The target is a PqqD family protein from Deinococcus.

Target sequence: MWTADPDVLITDLQDELVLMHARSAQMYRLNDVARTIWQHLPASQETLLQALLTQYEVSPEQAGADLDRLLNELSRLEMVRRT

Starting nanobody, numbered sequentially along the chain: QVQLQESGGGSVQAGGSLRLSCVASGSISALASIDWYRQAPGKQRELVAGILGGGITRYGDFVKGRFTISRDNAKNTVYLQMDSLKPEDTAVYYCAAIRNLSGDITVFYWGHGTQVTVSS

Predicted starting complex, target first:
């Protein structure tokens, strides 16, 4: 189960989702794929994978690898938590 | 870290011109773009213009050919030439540097902003 970190603030900047971590004030922009994942939180990794396969023309193998990479990066940035 | 310093703001009559400057320092070799944003009181911050590392430019729809973004690589400076200014252009103008962390995530570095005031 993946959840948004409670210290994350969200601002839409035109057609882009921008996240800010309250402690660092560092701002991050998510692309369209990452925005899709963010907007499904909280969710299991399986649920997130199915969201990608439903919205994008991509193989399950590629979507799974991309999802793992994205979730690990967001976790390293303290934007998400795994429960 | 990237530090950004804006300059060149001020007051001008409608129809006038201003040239904004943004000097970048620090770890600037990995920047994807340097952009100008603006924020009027009570409004969201919006893109004015951007310039990629390769020199490709983009503009907000409201610009309509009135503004030009350019770069001087020798000075690590990005300029915004603003012509045919209107009272609606009154805002704080922010320089933003954009760096890609991964294929899906980028980071913004923001300057302190410079005030532009256009009177009728």

Every structure and binding outcome here comes from computation, not from experimental measurement.

## Step 1: Positions 104 and 106

D104→Q + T106→I in the binder's CDR3, compared with the starting design, produced looser predicted binding. The pair removed a negative charge and swapped a hydroxyl-bearing side chain for a hydrophobic one. Neither the start nor the variant could be placed reliably on the target, so no contact could explain the difference.

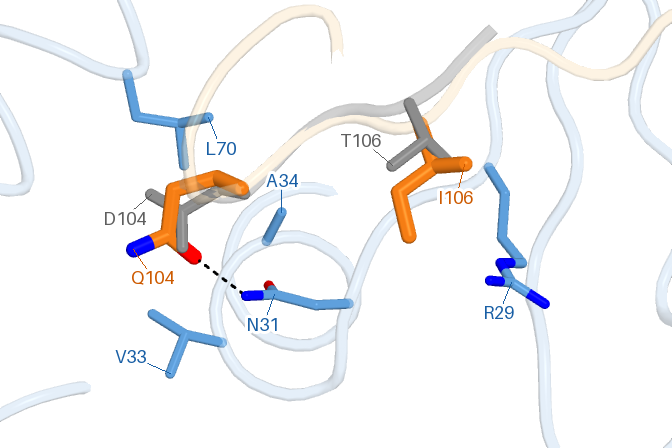
D104→Q + T106→I near target R29, N31 and L70, with old side chains in gray, new ones in orange and target residues in blue. Each close-up shows one of several predicted models, with close polar atoms joined by dashes; a bond that most other predictions lack is treated as absent in the text.

## Step 2: Positions 101, 106 and 107

Under L101→Y + T106→R + V107→F, the computed affinity moved downward. All three CDR3 side chains grew, and one gained a positive charge. The binding position stayed uncertain, so I could not tell whether bulk or charge mattered.

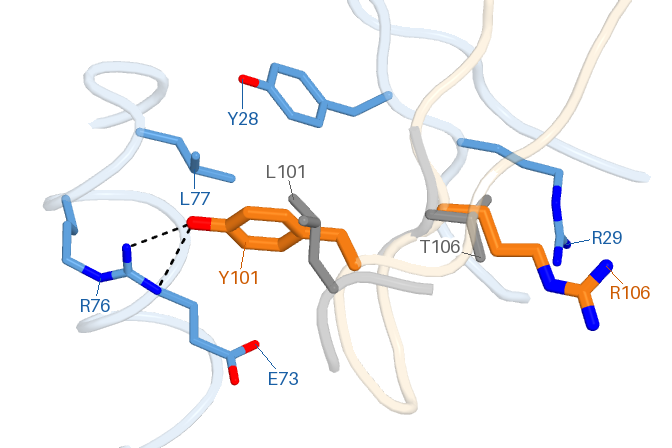
T106→R and L101→Y with target Y28, R29, E73 and L77.

## Step 3: Positions 104, 105 and 109

The D104→P + I105→A + Y109→L variant was predicted to bind more weakly than the start. Proline restricts the backbone and has no amide hydrogen to donate, while the other substitutions trimmed CDR3 side chains. Without a dependable pose, these remained only possible causes.

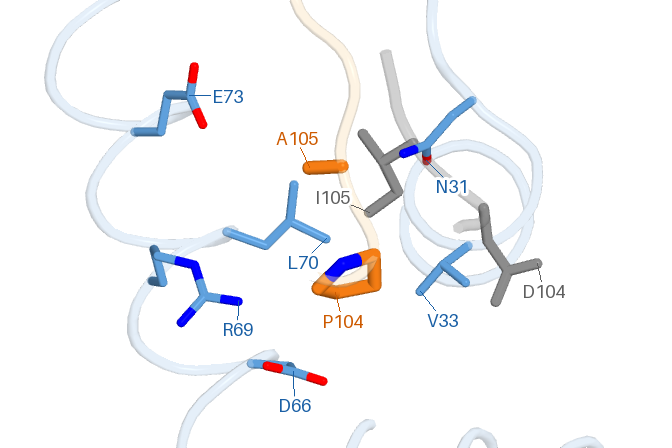
I105→A and D104→P near target N31, R69 and L70, with the old binder overlaid on the new pose.

## Step 4: Positions 105, 108 and 109

I105→G + F108→I + Y109→I gave looser modelled binding than the start. CDR3 lost two aromatic rings and the whole side chain at 105, leaving less surface to bury. Again, there were no trustworthy contacts to check that idea against.

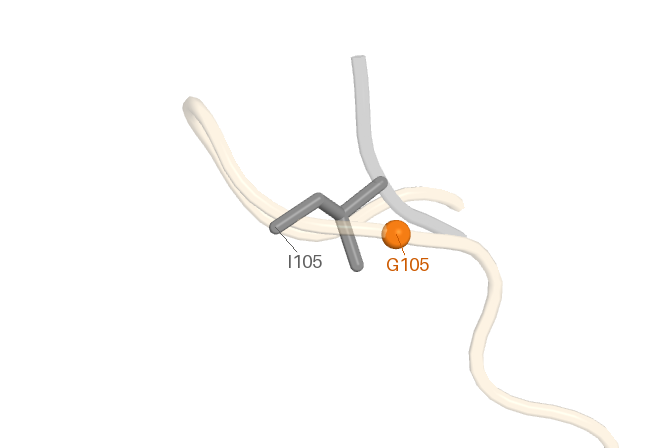
I105→G with the old binder overlaid on the new pose and no target residue close enough to draw.

## Step 5: Positions 105 and 108

With I105→L + F108→T, predicted affinity fell below that of the start. Leucine kept the hydrophobic character but moved the branch point, and threonine put a small polar group in place of a ring. The docking was too uncertain to separate their effects.

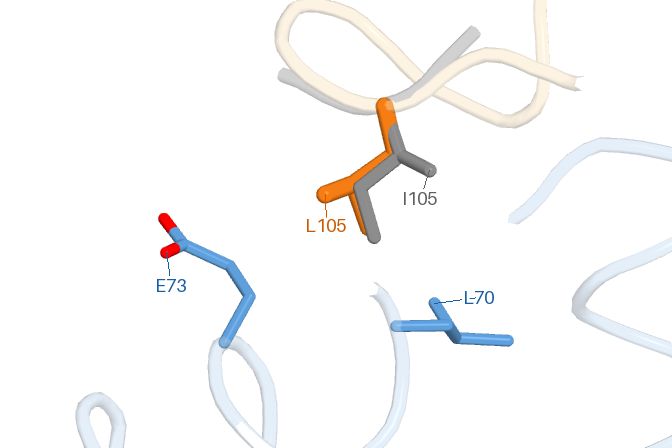
I105→L beside target L70 and E73, with the old binder overlaid on the new pose.

## Step 6: Positions 98, 105 and 109

The I98→K + I105→L + Y109→W variant was also computed to be a weaker binder than the start. It added a positive charge near one end of CDR3 and a larger ring at the other. No convincing interface emerged to show why it lost.

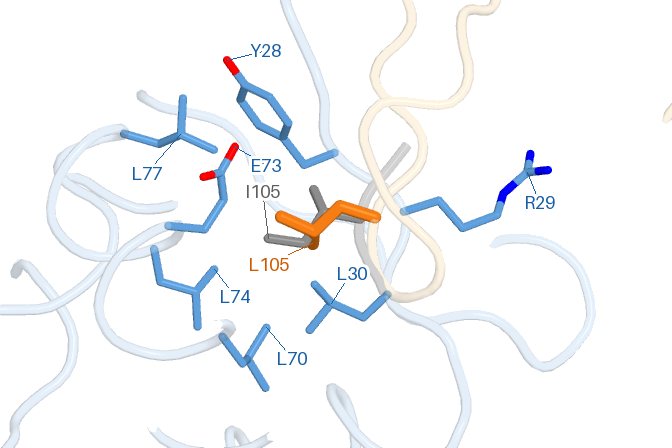
I105→L among target Y28, L30, L70, L74 and L77.

## Step 7: Positions 105 and 107

I105→T + V107→A loosened predicted binding relative to the start. Both substitutions made CDR3 less hydrophobic, which can reduce the benefit of burying a loop, but the pose remained unresolved.

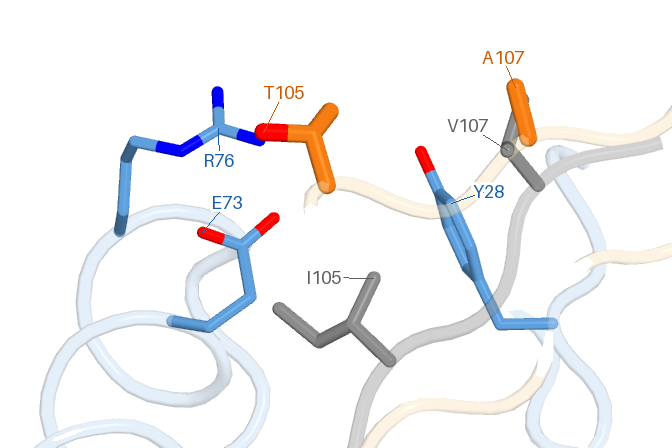
I105→T + V107→A near target Y28, E73 and R76, with the old binder overlaid on the new pose.

## Step 8: Positions 101, 105 and 108

Under L101→T + I105→L + F108→W, expected affinity dropped. The pose was still unreliable. Every variant containing L105 had now lost, though always alongside other substitutions, so leucine itself could not be blamed.

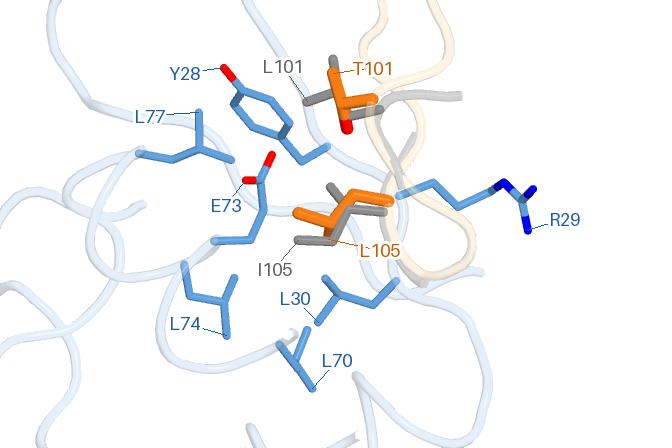
I105→L and L101→T with target Y28, L30, L70 and L77.

## Step 9: Positions 102, 103 and 105

The S102→K + G103→Q + I105→F variant bound more weakly than the start in the prediction. It enlarged three residues in the middle of CDR3 and removed a flexible glycine. No well-defined complex was available to explain the result.

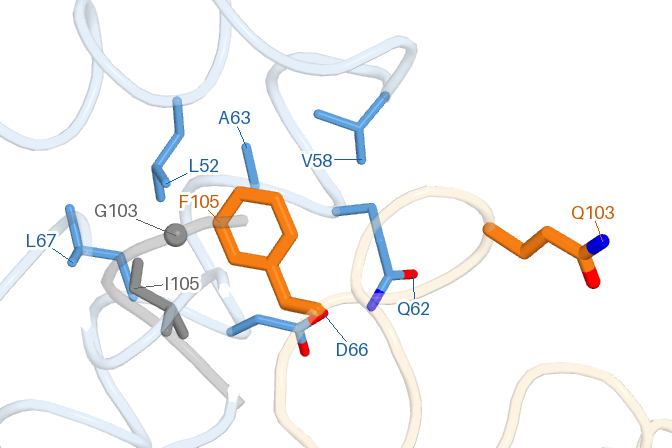
I105→F and G103→Q near target L52, V58, D66 and L67, with the old binder overlaid on the new pose.

## Step 10: Positions 104 and 109

D104→R + Y109→L produced looser computed binding, leaving the start as the best design so far. Position 104 had its charge reversed and 109 lost its ring, but the binder still had no dependable placement.

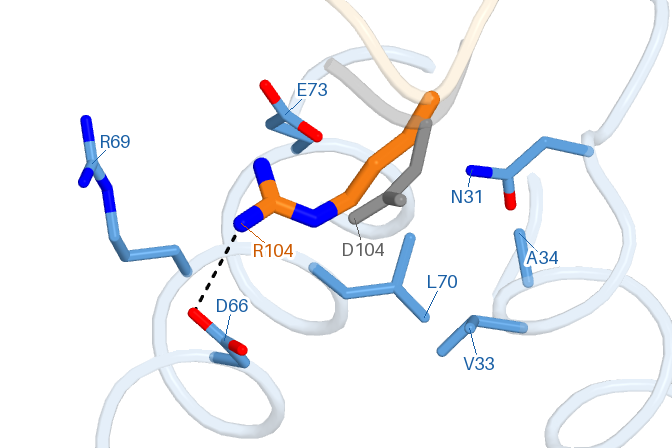
D104→R with target N31, D66, R69 and L70.

## Step 11: Positions 103 and 104

Under G103→Y + D104→M, predicted affinity moved upward, and this became the best design so far. A credible pose appeared where there had been none. Binder Y103 made a backbone hydrogen bond to N31, in a target loop, and a hydrogen bond to D66, on a target helix. Binder M104 bonded backbone to backbone with N31 and rested against N31 and L70.

Methionine is flexible and nonpolar, so it plausibly suited the surface of L70 better than the aspartate, glutamine, proline or arginine tried there. The two substitutions arrived together, however, so neither earned the credit alone.

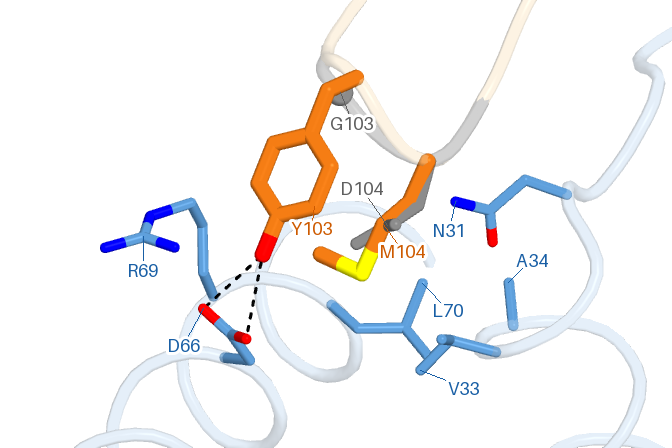
G103→Y + D104→M with target N31, D66, R69 and L70.

## Step 12: Positions 103, 105 and 109

The Y103→R + I105→T + Y109→H variant was predicted to bind more weakly than the best design so far. The defined pose disappeared, and the step 11 design was kept.

In that design, binder I105 nestled among target Y28, L30, L70, E73, L74 and L77, a mostly hydrophobic pocket between a strand and a helix. A smaller, polar threonine would probably fill it poorly. Arginine also gave up the tyrosine that had bonded to target D66, while binder Y109 had only grazed target Q26. The first two substitutions were thus the likelier causes.

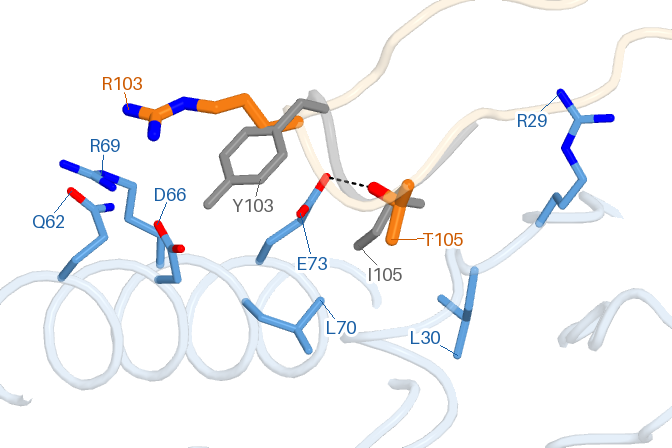
I105→T and Y103→R with target L30, D66, R69 and L70.

## Step 13: Positions 33 and 103

S33→E + Y103→D produced tighter predicted binding than the best design so far, and both were carried forward. Binder D103 kept the backbone hydrogen bond to target N31 and traded the bond with D66 for a salt bridge to R69 on the same helix. That charge pairing was a plausible source of the gain.

Position 33, in CDR1, had no persistent target contact as either serine or glutamate, although an indirect contribution could not be excluded.

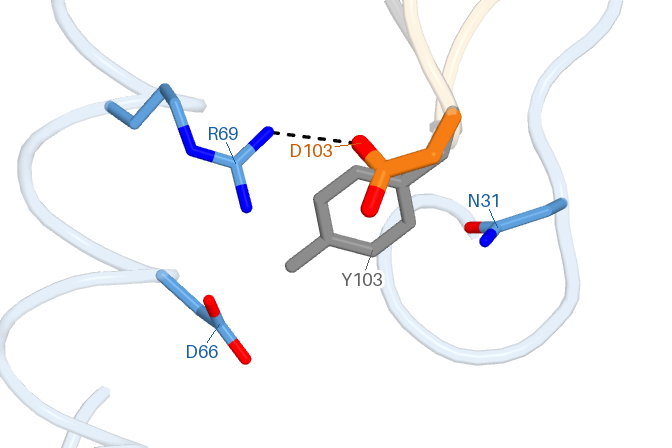
Y103→D with target N31, D66 and R69.

## Step 14: Positions 98, 107 and 108

Under I98→N + V107→M + F108→M, modelled affinity rose again, giving a new best design so far. Binder position 98 only brushed target R29 before and after, and M107 lay against target Q26 and Y28 as valine had.

Binder F108 had leaned on target L13, M27 and R29, whereas M108 leaned on V18 and R29. Its backbone hydrogen bonds to Q26 and M27 survived, while binder T106 lost a hydrogen bond to R29. Flexible methionines may have fitted the target's strands more comfortably, but the contacts did not clearly explain the improvement.

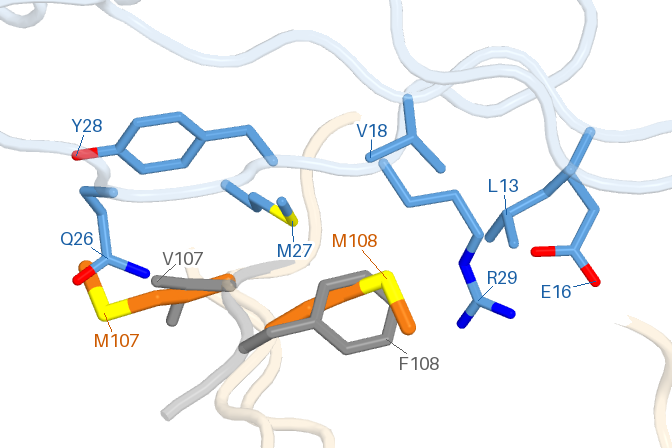
F108→M and V107→M with target L13, V18, Q26, M27, Y28 and R29.

## Step 15: Positions 101, 106 and 109

The L101→I + T106→S + Y109→W variant was predicted to bind more tightly and replaced the best design so far. Binder I101 kept leucine's contact with target Y28 and also reached L77, at the edge of the hydrophobic pocket. S106 preserved the backbone pairing with target R29, and W109, like the tyrosine, hardly met target Q26.

Other contacts appeared away from the substitutions. Binder E33 and D35 in CDR1 formed salt bridges with target R29, and framework R45 bonded backbone to backbone with target Q14. The smaller serine may have let R29 reach those acids, though no variant tested that separately.

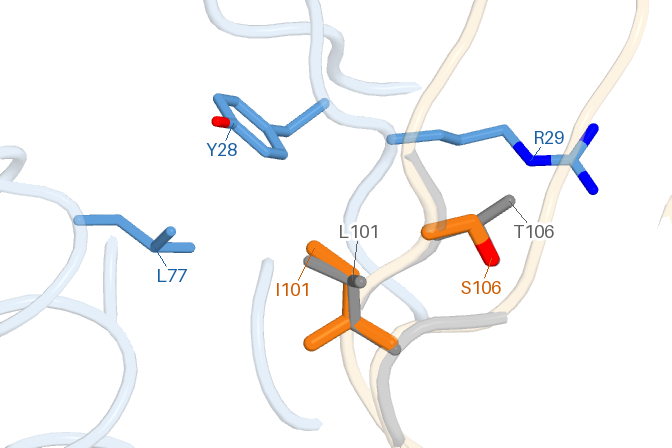
T106→S and L101→I with target Y28, R29 and L77.

## Step 16: Positions 52, 56 and 102

L52→Y + I56→G + S102→D gave roughly equivalent predicted binding, so the step 15 design was kept. Neither CDR2 position engaged the target consistently, before or after. In CDR3, S102 had hydrogen-bonded to target E73, and aspartate instead put a negative charge beside that glutamate. This looked unfavorable, yet the combination carried no clear cost.

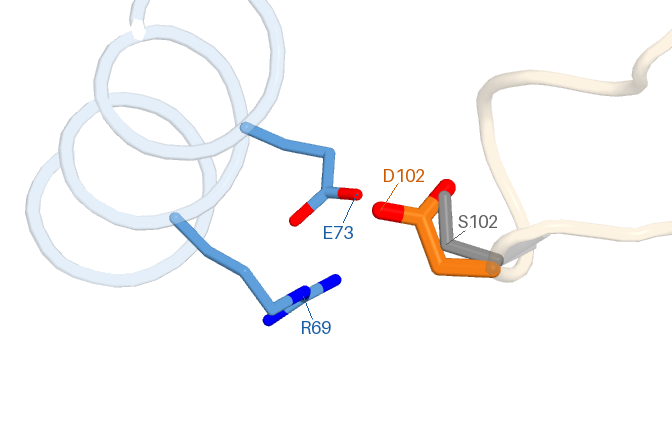
S102→D with target R69 and E73.

## Step 17: Positions 33, 98 and 108

Under E33→Q + N98→Y + M108→D, computed affinity fell far below that of the best design so far. All three binder positions had contacted target R29. Neutral Q33 lost the salt bridge, and Y98 lay against R29 where N98 had hydrogen-bonded to it.

D108 kept the backbone bonds and gained its own salt bridge to R29, but lost the contact with target V18. On the framework, the Y37 hydrogen bond to target E16 vanished, as did the R45 and E46 contacts with target Q14. Placing a charge where a hydrophobic side chain had sat may have contributed, and the new salt bridge did not rescue the combination.

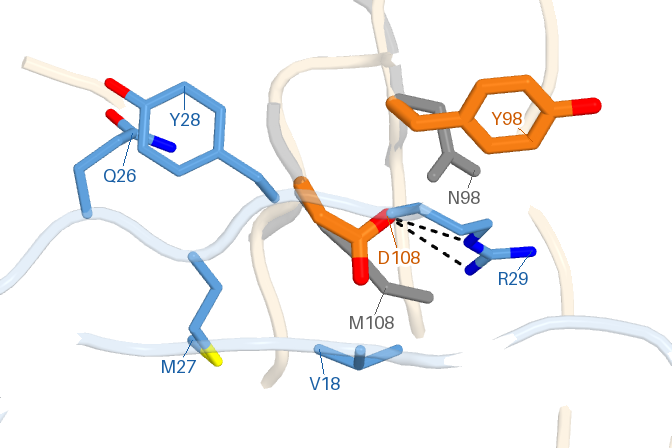
M108→D and N98→Y with target V18, Q26, M27, Y28 and R29.

## Step 18: Positions 33 and 102

The E33→D + S102→A variant was predicted to bind more weakly than the best design so far. D33 kept the charge but lost the salt bridge to target R29, probably because aspartate is shorter. A102 touched target E73 but had no hydroxyl to bond with it.

Binder D103 lost its backbone bond to target N31 and sat close to the like-charged D66. The framework contacts with target Q14 also went, while binder M104 gained contacts with target V33 and A34. Since step 16 had tolerated losing the serine, position 33 was the likelier cause.

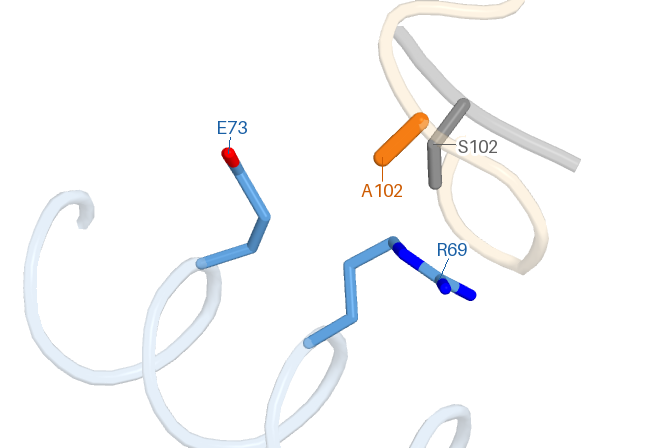
S102→A with target R69 and E73.

## Step 19: Positions 32 and 102

A32→S + S102→D left predicted binding about the same as that of the best design so far, and was not kept. CDR1 position 32 made no lasting contact in either form. D102 again replaced the hydrogen bond to target E73 with a like-charge approach. Binder I101 and I105 gained contact with E73, and binder R45 lost its backbone bond to target Q14. Together with step 16, this suggested that the serine's hydrogen bond was dispensable.

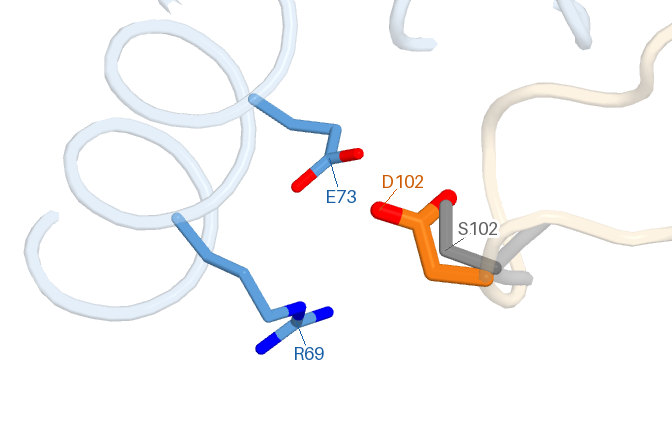
S102→D next to target R69 and E73.

## The best design and what the target wants

The step 15 design was the best overall: QVQLQESGGGSVQAGGSLRLSCVASGSISALAEIDWYRQAPGKQRELVAGILGGGITRYGDFVKGRFTISRDNAKNTVYLQMDSLKPEDTAVYYCAANRNISDMISMMWWGHGTQVTVSS

It carried S33→E + I98→N + L101→I + G103→D + D104→M + T106→S + V107→M + F108→M + Y109→W. Its predicted binding was far better than the start's, with moderate confidence in the modelled interface.

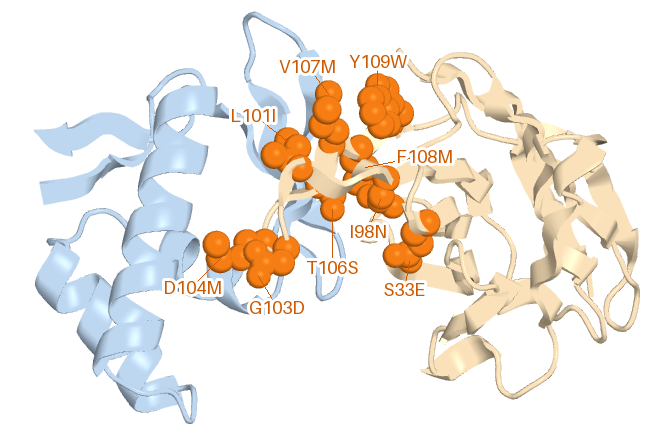
The whole final complex, with the target in pale blue, the binder in pale orange and side chains that differ from the start as orange spheres.

The predictions favored a CDR3 whose backbone ran along the target from Q26 to N31, with binder 108 bonding to Q26 and M27, 106 to R29, and 103 and 104 to N31. Hydrophobic side chains filled in around it: I105 in the pocket of Y28, L30, L70, L74 and L77, I101 at its edge, M104 on L70, M107 on Y28, and M108 on V18 and M27.

They also favored acids facing the target's arginines, with D103 for R69, and E33 and D35 for R29, supported by polar N98. Binder Y37 and R58 paired with target E16, and W110 covered L13 and M27, though these were never varied. Positions 32, 52, 56 and 102 appeared more forgiving.

The changes to avoid, all judged from combined substitutions, were replacing I105, shortening or neutralizing E33, putting arginine at 103, and putting a charge at 104 or 108.